Designing a Minibinder for a Bacterial DUF3237 Protein

The binder covers a surface of strands, loops and short helical stretches on a bacterial DUF3237 domain-containing protein, where hydrophobic side chains lie among many acidic ones. All structures and binding effects described here are computed, not measured.

Target sequence: MKDHKFQMIRIGVPQAGATVRFTGETEKSYSRIRGIFVALPDPKIEYGATLSFKVGGQDVFDDDHDVRLITCGQGVAPNDKFFRFEEKLEASGNAFEGRYSDPSIEGVSYPYEAKVFLWLVNEEE

Starting binder, 91 residues: LSEMMQQMVRLAKRLPPDAFEEHMAKYLVQMFKLAYKKAKGNKRKQRKVVRRYLRRLREYKKELPDIEDPKVRRMVERMLERTMRVLNKYQ

Here is the predicted structure of the unmutated complex.
């Protein structure tokens, strides 16, 4: 991908009600984070799941952020799936961390994988 | 509509009013706080950050009449007003 990439973070959710911490680094070859998107295997999960997200030591979403702010419905075009940050965040290898909390919704199969995508771009000058 | 306002409208249509107002405003306040913290130790720069973010919110408010659905328009308006009340405390 020459001018953008979707960096995927896989979060294994082992059981109902789990809170799972995740960490990583943005890919060094991209300078900015344009947006974030959370993909869940069962749409029922988004009714109560929460996410926190910190980049470079700065809280972007603090505790208890409703994931529906950063998910989308079915049939949405790829570019419209992302919650777009008002200002792009710094990437370039910045460390990120967060927590995902499962809402313990009946009928959900465990374990499952929540996927967090970071929309990485380079400033095109 | 600006790209950010288009996003706000899409989210307002999908989320309950209280959740949208709370979480969208909270996100915008966090973005302001990130910029404000970067200017720590420089009061002139901090005032400029406050003014810049308040101006941006006022520009979003000017787009409100372009939102067709009155319920969605009111939700976005309430969220923007909540955000501005928080930022005004930093002036």
């Amino acid at each position: 991908m020459k001018d953008h990439k979707f960096q995927m973070i896989r979060i294994g959710v082992p059981q109902a009600g789990a809170t799972v911490r995740f960490t990583g680094e943005t890919e060094k070859s991209y300078s900015r984070i344009r947006g974030i998107f959370v993909a869940l295997p069962d749409p029922k999960i988004e009714y109560g799941a929460t996410l926190s997200f910190k980049v470079g030591g700065q809280d972007v979403f603090d505790d208890d952020h409703d994931v529906r702010l950063i998910t989308c419905g079915q049939g949405v075009a790829p570019n419209d799936k992302f919650f777009r940050f008002e200002e792009k965040l710094e990437a370039s290898g910045n460390a990120f961390e967060g927590r995902y909390s499962d809402p313990s919704i009946e009928g959900v199969s465990y374990p499952y994988e929540a996927k967090v995508f970071l929309w990485l771009v380079n400033e095109e000058e | 509509l600006s790209e950010m306002m288009q996003q706000m409208v899409r989210l307002a249509k999908r989320l309950p009013p209280d959740a949208f107002e709370e979480h969208m405003a909270k996100y915008l306040v966090q973005m302001f706080k990130l910029a404000y913290k970067k200017a720590k130790g420089n009061k002139r720069k901090q005032r400029k950050v406050v003014r810049r973010y308040l101006r941006r919110l006022r520009e979003y408010k000017k787009e409100l009449p372009d939102i067709e659905d009155p319920k969605v328009r009111r939700m976005v308006e309430r969220m923007l007003e909540r955000t501005m009340r928080v930022l005004n405390k930093y002036q």

Each candidate is made from the template, the best design so far, and compared with it. Mutations are always in the binder.

What happens with Q to E at position 7, L to E at position 28 and R to Q at position 56? The candidate greatly underperforms in silico and has no reliable pose. In the template, Q7 hydrogen-bonds to the backbone of target R84, L28 grazes target E86, and R56 pairs with target E86 and E87. Added negative charge probably suits this acidic area poorly, though no mutation is isolated.

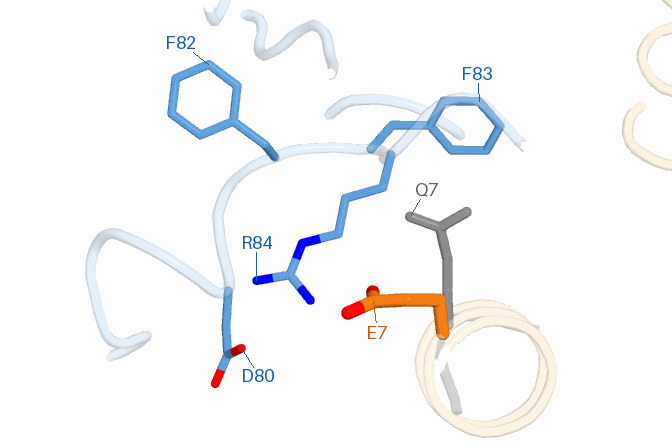
Q to E at position 7, overlaid on the template's pose, with the old side chain gray, the new one orange, and target D80, F82, F83 and R84 blue. These views use one predicted model apiece and draw its polar contacts as dashes; the discussion ignores those that don't recur across predictions.

How does helix 2 respond to Q to E at position 30, M to Y at position 31 and L to M at position 34? This combination underperforms in silico. Y31 trades target V60 for F85, E86, E87 and L89, while M34 still touches target Q58. E30 puts a negative charge beside target D62, which loses its salt bridge to binder K26, so repulsion may contribute.

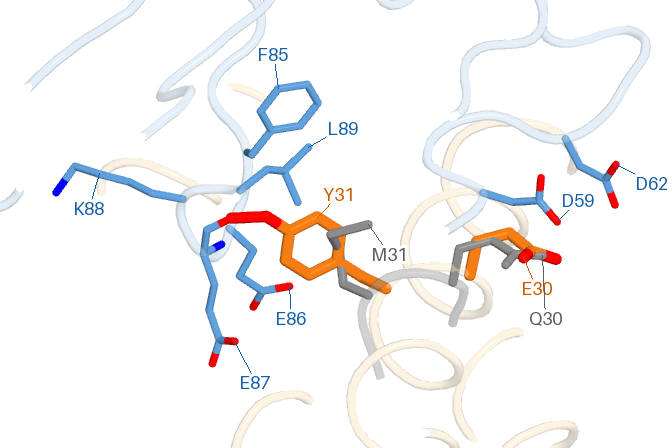
M to Y at position 31 and Q to E at position 30, with target D62, F85, E86 and E87.

What about L to N at position 34? It outperforms by a wide margin in silico and becomes the template. Leucine rests against target Q58, whereas asparagine hydrogen-bonds to the backbone of target D59. This strand seems to suit a small polar partner.

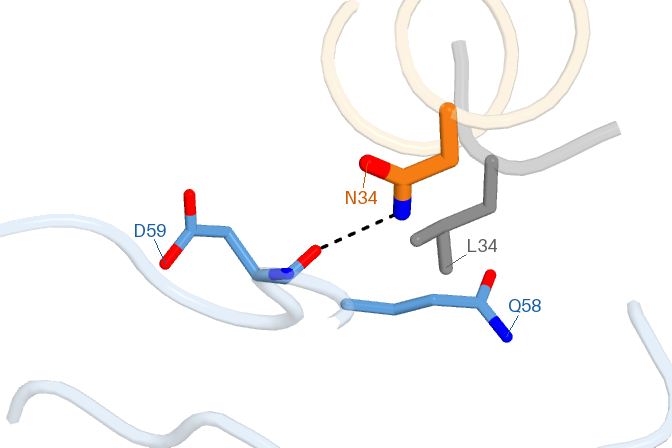
L to N at position 34, with target Q58 and D59.

Does Q to T at position 30 matter? The candidate ties in silico and is not kept. Both side chains lie against target D59 and V60, so the shorter one apparently suffices.

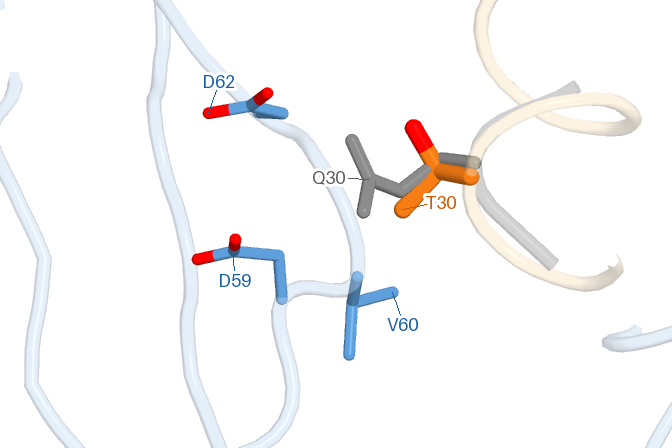
Q to T at position 30, with target D59, V60 and D62.

What follows from L to M at position 11, H to Y at position 23 and R to H at position 56? In silico, the candidate underperforms severely. Y23 preserves contact with target H65 and D66, but M11 in helix 1 loses target F83, and H56 in helix 3 gives up the salt bridge to target E87. Either loss could matter.

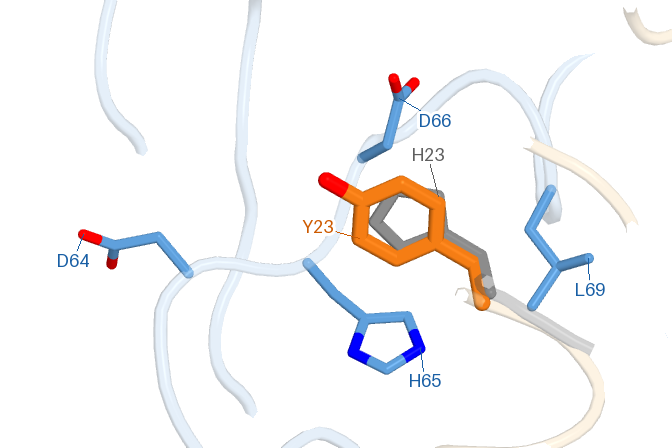
H to Y at position 23, with target D64, H65, D66 and L69.

How does N to K at position 34 fare? It underperforms heavily in silico. Lysine keeps the backbone bond to target D59 and even pairs with target E87. However, binder R56 loses its own bridge to that glutamate, and binder Q30 and M31 change partners, suggesting that the long, charged side chain unsettles its neighbors.

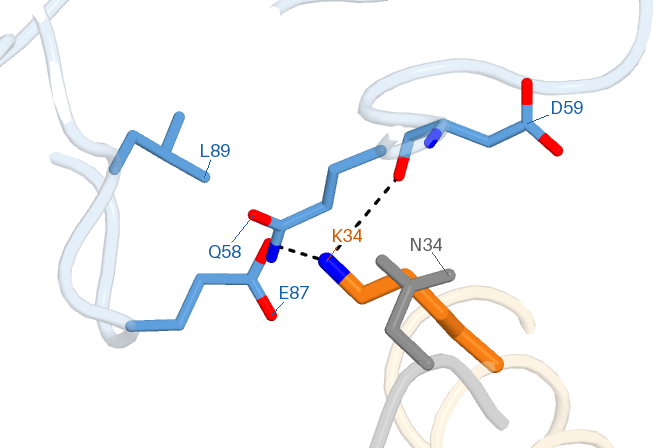
N to K at position 34, with target Q58, D59, E87 and L89.

What comes of E to L at position 3, H to Q at position 23 and Y to Q at position 60? Performance is level in silico, and the template stays. A salt bridge to target R34 and a hydrogen bond to target E86 disappear, while Q23 adds hydrogen bonds to target H65 and the D66 backbone. Gains and losses may cancel.

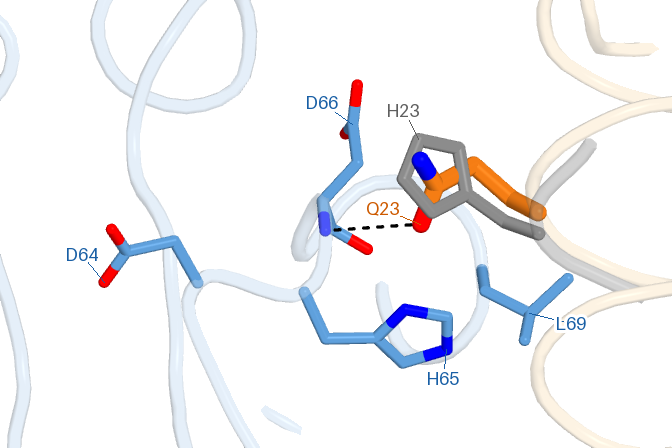
H to Q at position 23, with target D64, H65, D66 and L69.

What does Q to M at position 7 do? It matches the template in silico and is set aside. Methionine still lies against target F83 and R84 but forms no backbone hydrogen bond, which suggests that bond is dispensable.

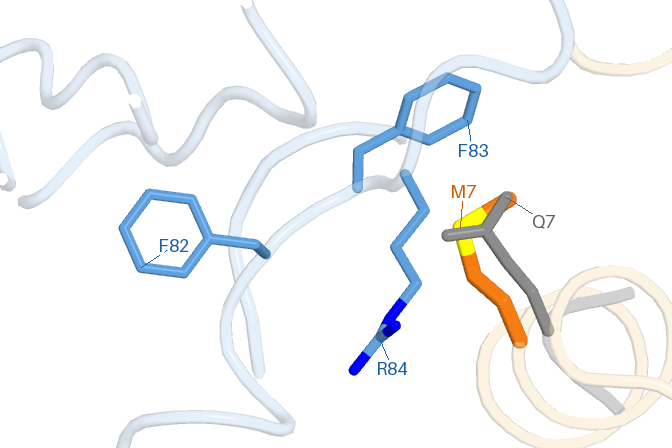
Q to M at position 7, with target F82, F83 and R84.

And K to Q at position 26? This candidate underperforms in silico. The helix 2 lysine forms a salt bridge with target D62 and bonds to the backbone of target D63. Glutamine replaces these with a neutral hydrogen bond to D62, so this acidic loop probably prefers a positive partner.

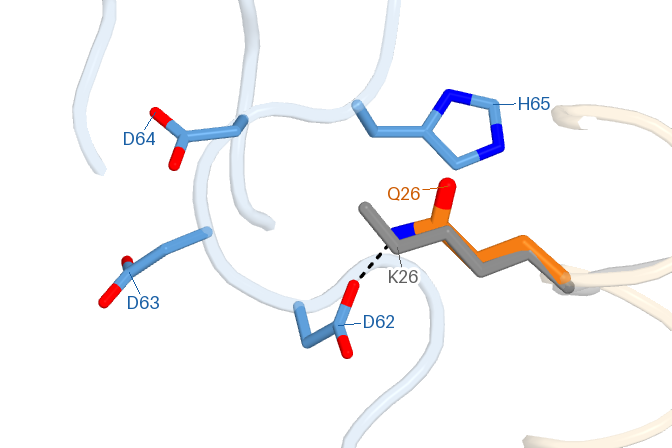
K to Q at position 26, with target D62, D63, D64 and H65.

Where do M to W at position 24, K to T at position 26 and Y to V at position 27 lead? The candidate underperforms sharply in silico and cannot be placed with confidence. In the template, M24 and Y27 together cover target F61, L69, F83 and F85. Tryptophan may crowd this patch, valine may underfill it, and threonine removes a charge, but their effects cannot be separated.

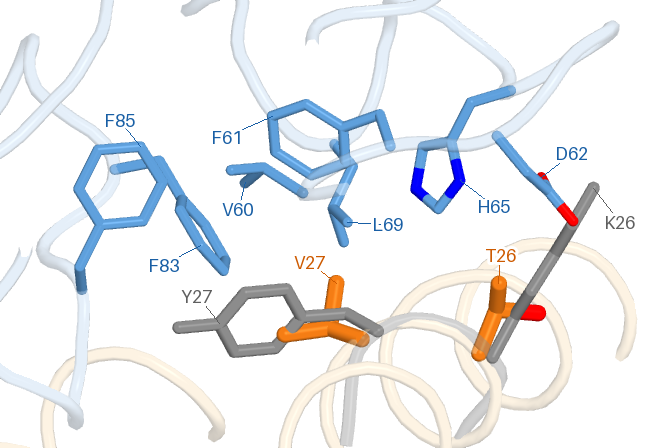
Y to V at position 27 and K to T at position 26, overlaid on the template's pose, with target F61, D62, F83 and F85.

Does L to I at position 11 make a difference? The result is about even in silico, leaving the template unchanged. Isoleucine, similarly sized and hydrophobic, also meets target L69 and F83. Binder R14 loses its salt bridge to target E46 at no evident cost.

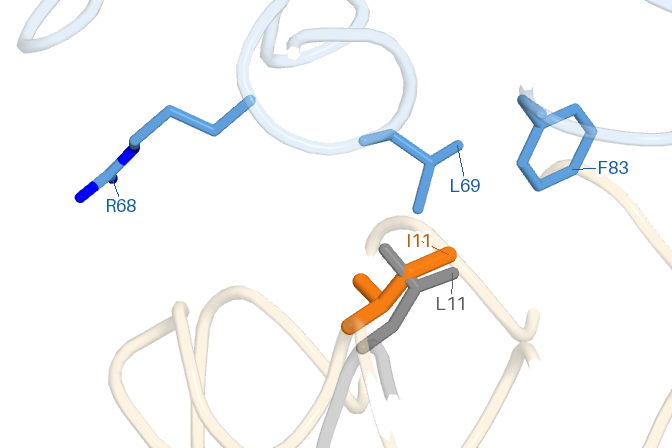
L to I at position 11, with target R68, L69 and F83.

How does A to V at position 19 compare? Valine outperforms alanine in silico and is carried forward. The helix 2 alanine only grazes target R68, while valine reaches target D66, whose backbone gains a hydrogen bond from binder H23. A closer fit here plausibly explains the gain, although binder R14 loses its bridge to target E46.

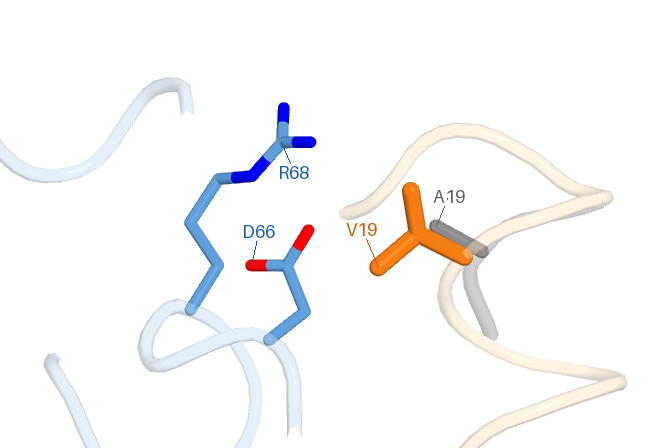
A to V at position 19, with target D66 and R68.

What is the effect of M to Q at position 31? Little changes in silico, and the template stands. Methionine leans on target V60, which glutamine hardly reaches, so that contact seems to contribute little.

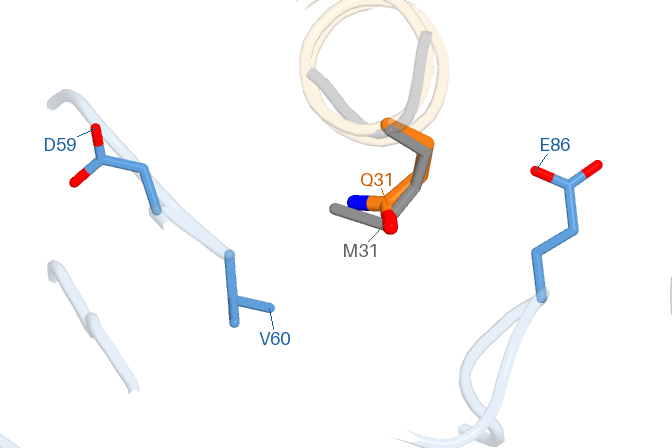
M to Q at position 31, with target D59, V60 and E86.

What about L to S at position 1, Q to T at position 30 and N to S at position 34? They draw level in silico and are not adopted. Position 1 has no lasting target contact either way, and T30 retains target D59 and V60 while losing D62. Serine, small and polar like asparagine, preserves the bond to the target's D59 backbone.

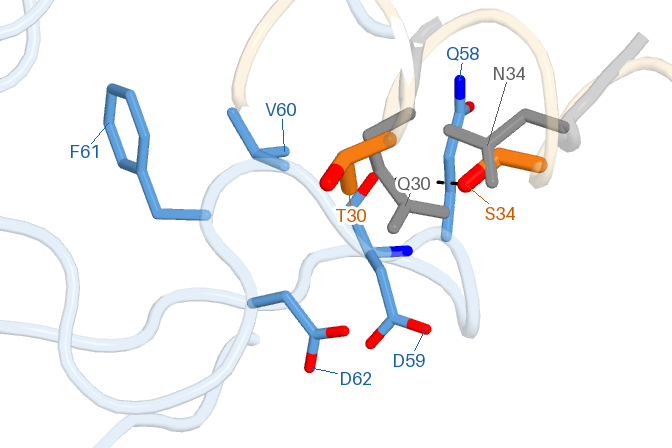
Q to T at position 30 and N to S at position 34, with target Q58, D59, V60 and D62.

How does a candidate with E to N at position 3, L to P at position 11 and R to M at position 56 perform? It underperforms markedly in silico. Salt bridges to target R84, E86 and E87 vanish, and binder positions 11 and 24 both lose target F83. Proline may also distort helix 1, though the blame cannot be assigned to it alone.

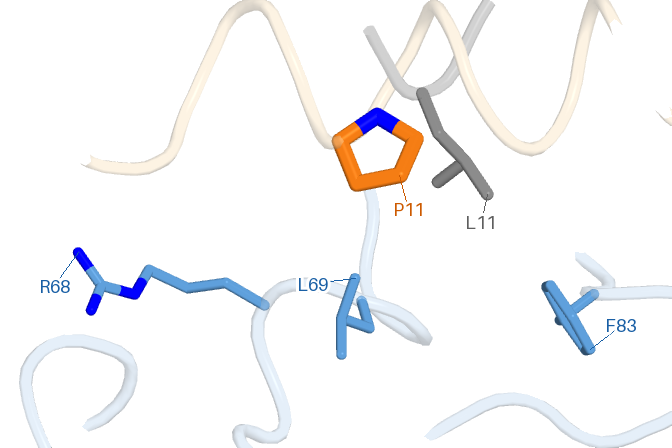
L to P at position 11, with target R68, L69 and F83.

What results from L to D at position 11, L to M at position 15 and Y to L at position 27? The candidate greatly underperforms in silico, with no dependable pose. In the template, L11 meets target L69 and F83, loop residue L15 touches target R68, and Y27 covers target F61, F83 and F85. Burying a charge and removing an aromatic ring are both plausible causes.

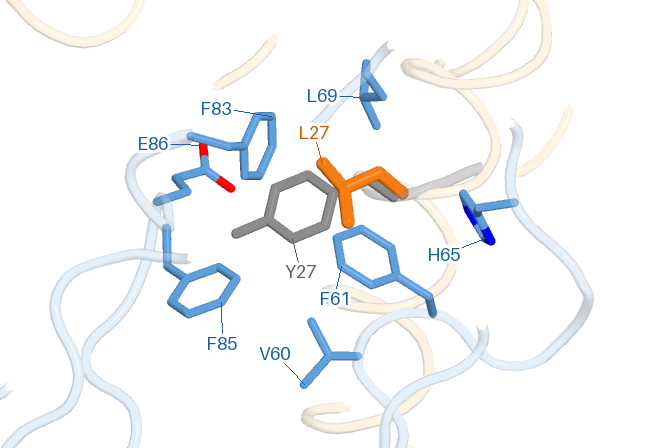
Y to L at position 27, overlaid on the template's pose, with target F61, F83, F85 and E86.

How does V to R at position 19 turn out? Arginine underperforms valine in silico. It gains a salt bridge with target D66 but approaches the positive target R68, and binder M24 loses target L69. Repulsion and disturbed packing may outweigh the new pairing.

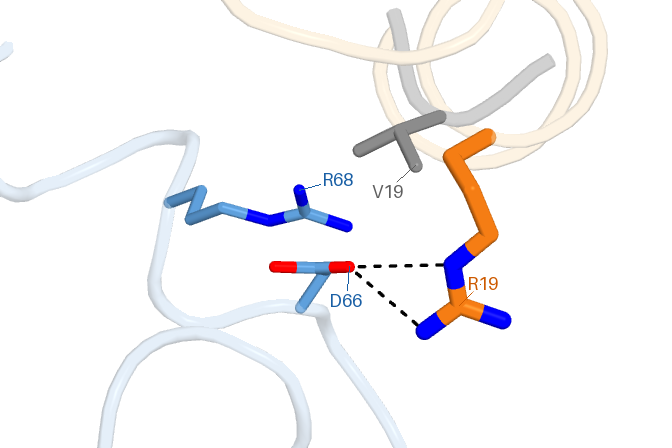
V to R at position 19, with target D66 and R68.

What does M to Y at position 8 bring? It is on par in silico and is not retained. Methionine has no stable target contact, whereas tyrosine reaches from helix 1 to hydrogen-bond with target E86. Binder R56 loses its packing against that residue, perhaps offsetting the gain.

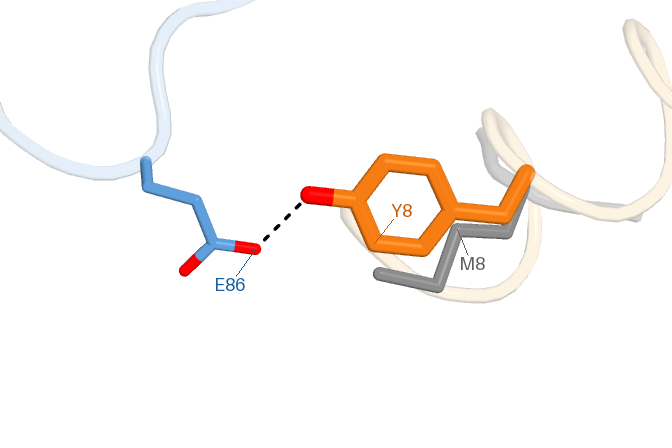
M to Y at position 8, with target E86.

What happens when M to Y at position 8, L to I at position 11 and Q to T at position 30 come together? The candidate outperforms in silico and becomes the template. Y8 bonds to target E86, I11 holds target L69 and F83, and T30 holds target D59 and V60. Binder M4, R14 and H23 gain contacts with target R84, E46 and L69, respectively, as they do with Y8 alone. Each mutation is neutral when tried singly, and the contacts do not explain the joint gain.

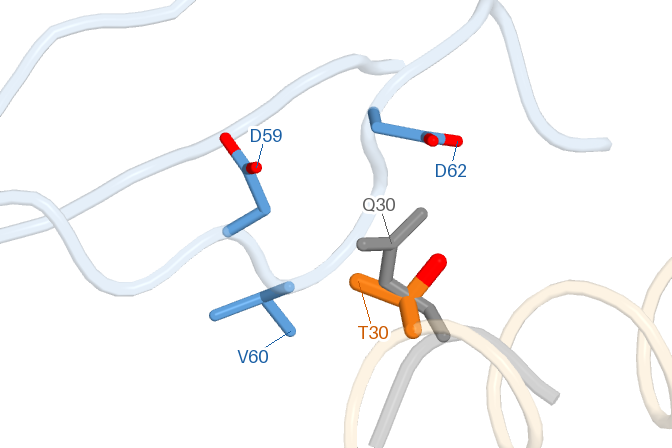
Q to T at position 30, with target D59, V60 and D62.

This candidate, carrying Y8, I11, V19, T30 and N34, is the best overall. It far outperforms the starting binder in silico, and its interface is predicted with confidence.

Final sequence: LSEMMQQYVRIAKRLPPDVFEEHMAKYLVTMFKNAYKKAKGNKRKQRKVVRRYLRRLREYKKELPDIEDPKVRRMVERMLERTMRVLNKYQ

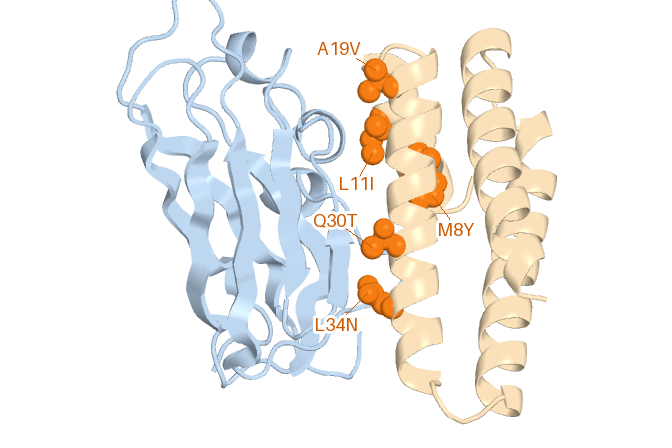
The whole final complex, with the target pale blue, the binder pale orange and side chains that differ from the start as orange spheres.

The predictions favor a hydrophobic center over target F61, L69, F83 and F85, supplied by leucine or isoleucine at binder position 11, methionine at 24 and tyrosine at 27. Around it, they favor positive side chains facing acidic ones: lysine at 26 by target D62 and D63, and arginine at 56 by target E86 and E87. The evidence for positions 24, 27 and 56 comes only from combined mutations.

The clearest single gains in predicted binding come from asparagine at 34, which bonds to the target's D59 backbone, and a compact valine at 19 against target D66. Serine also appears acceptable at 34, and positions 7, 30 and 31 tolerate the uncharged replacements tried. The predictions disfavor long positive side chains at 19 and 34 and, judging from combinations, new negative charges near the target's acidic residues and aspartate or proline at 11.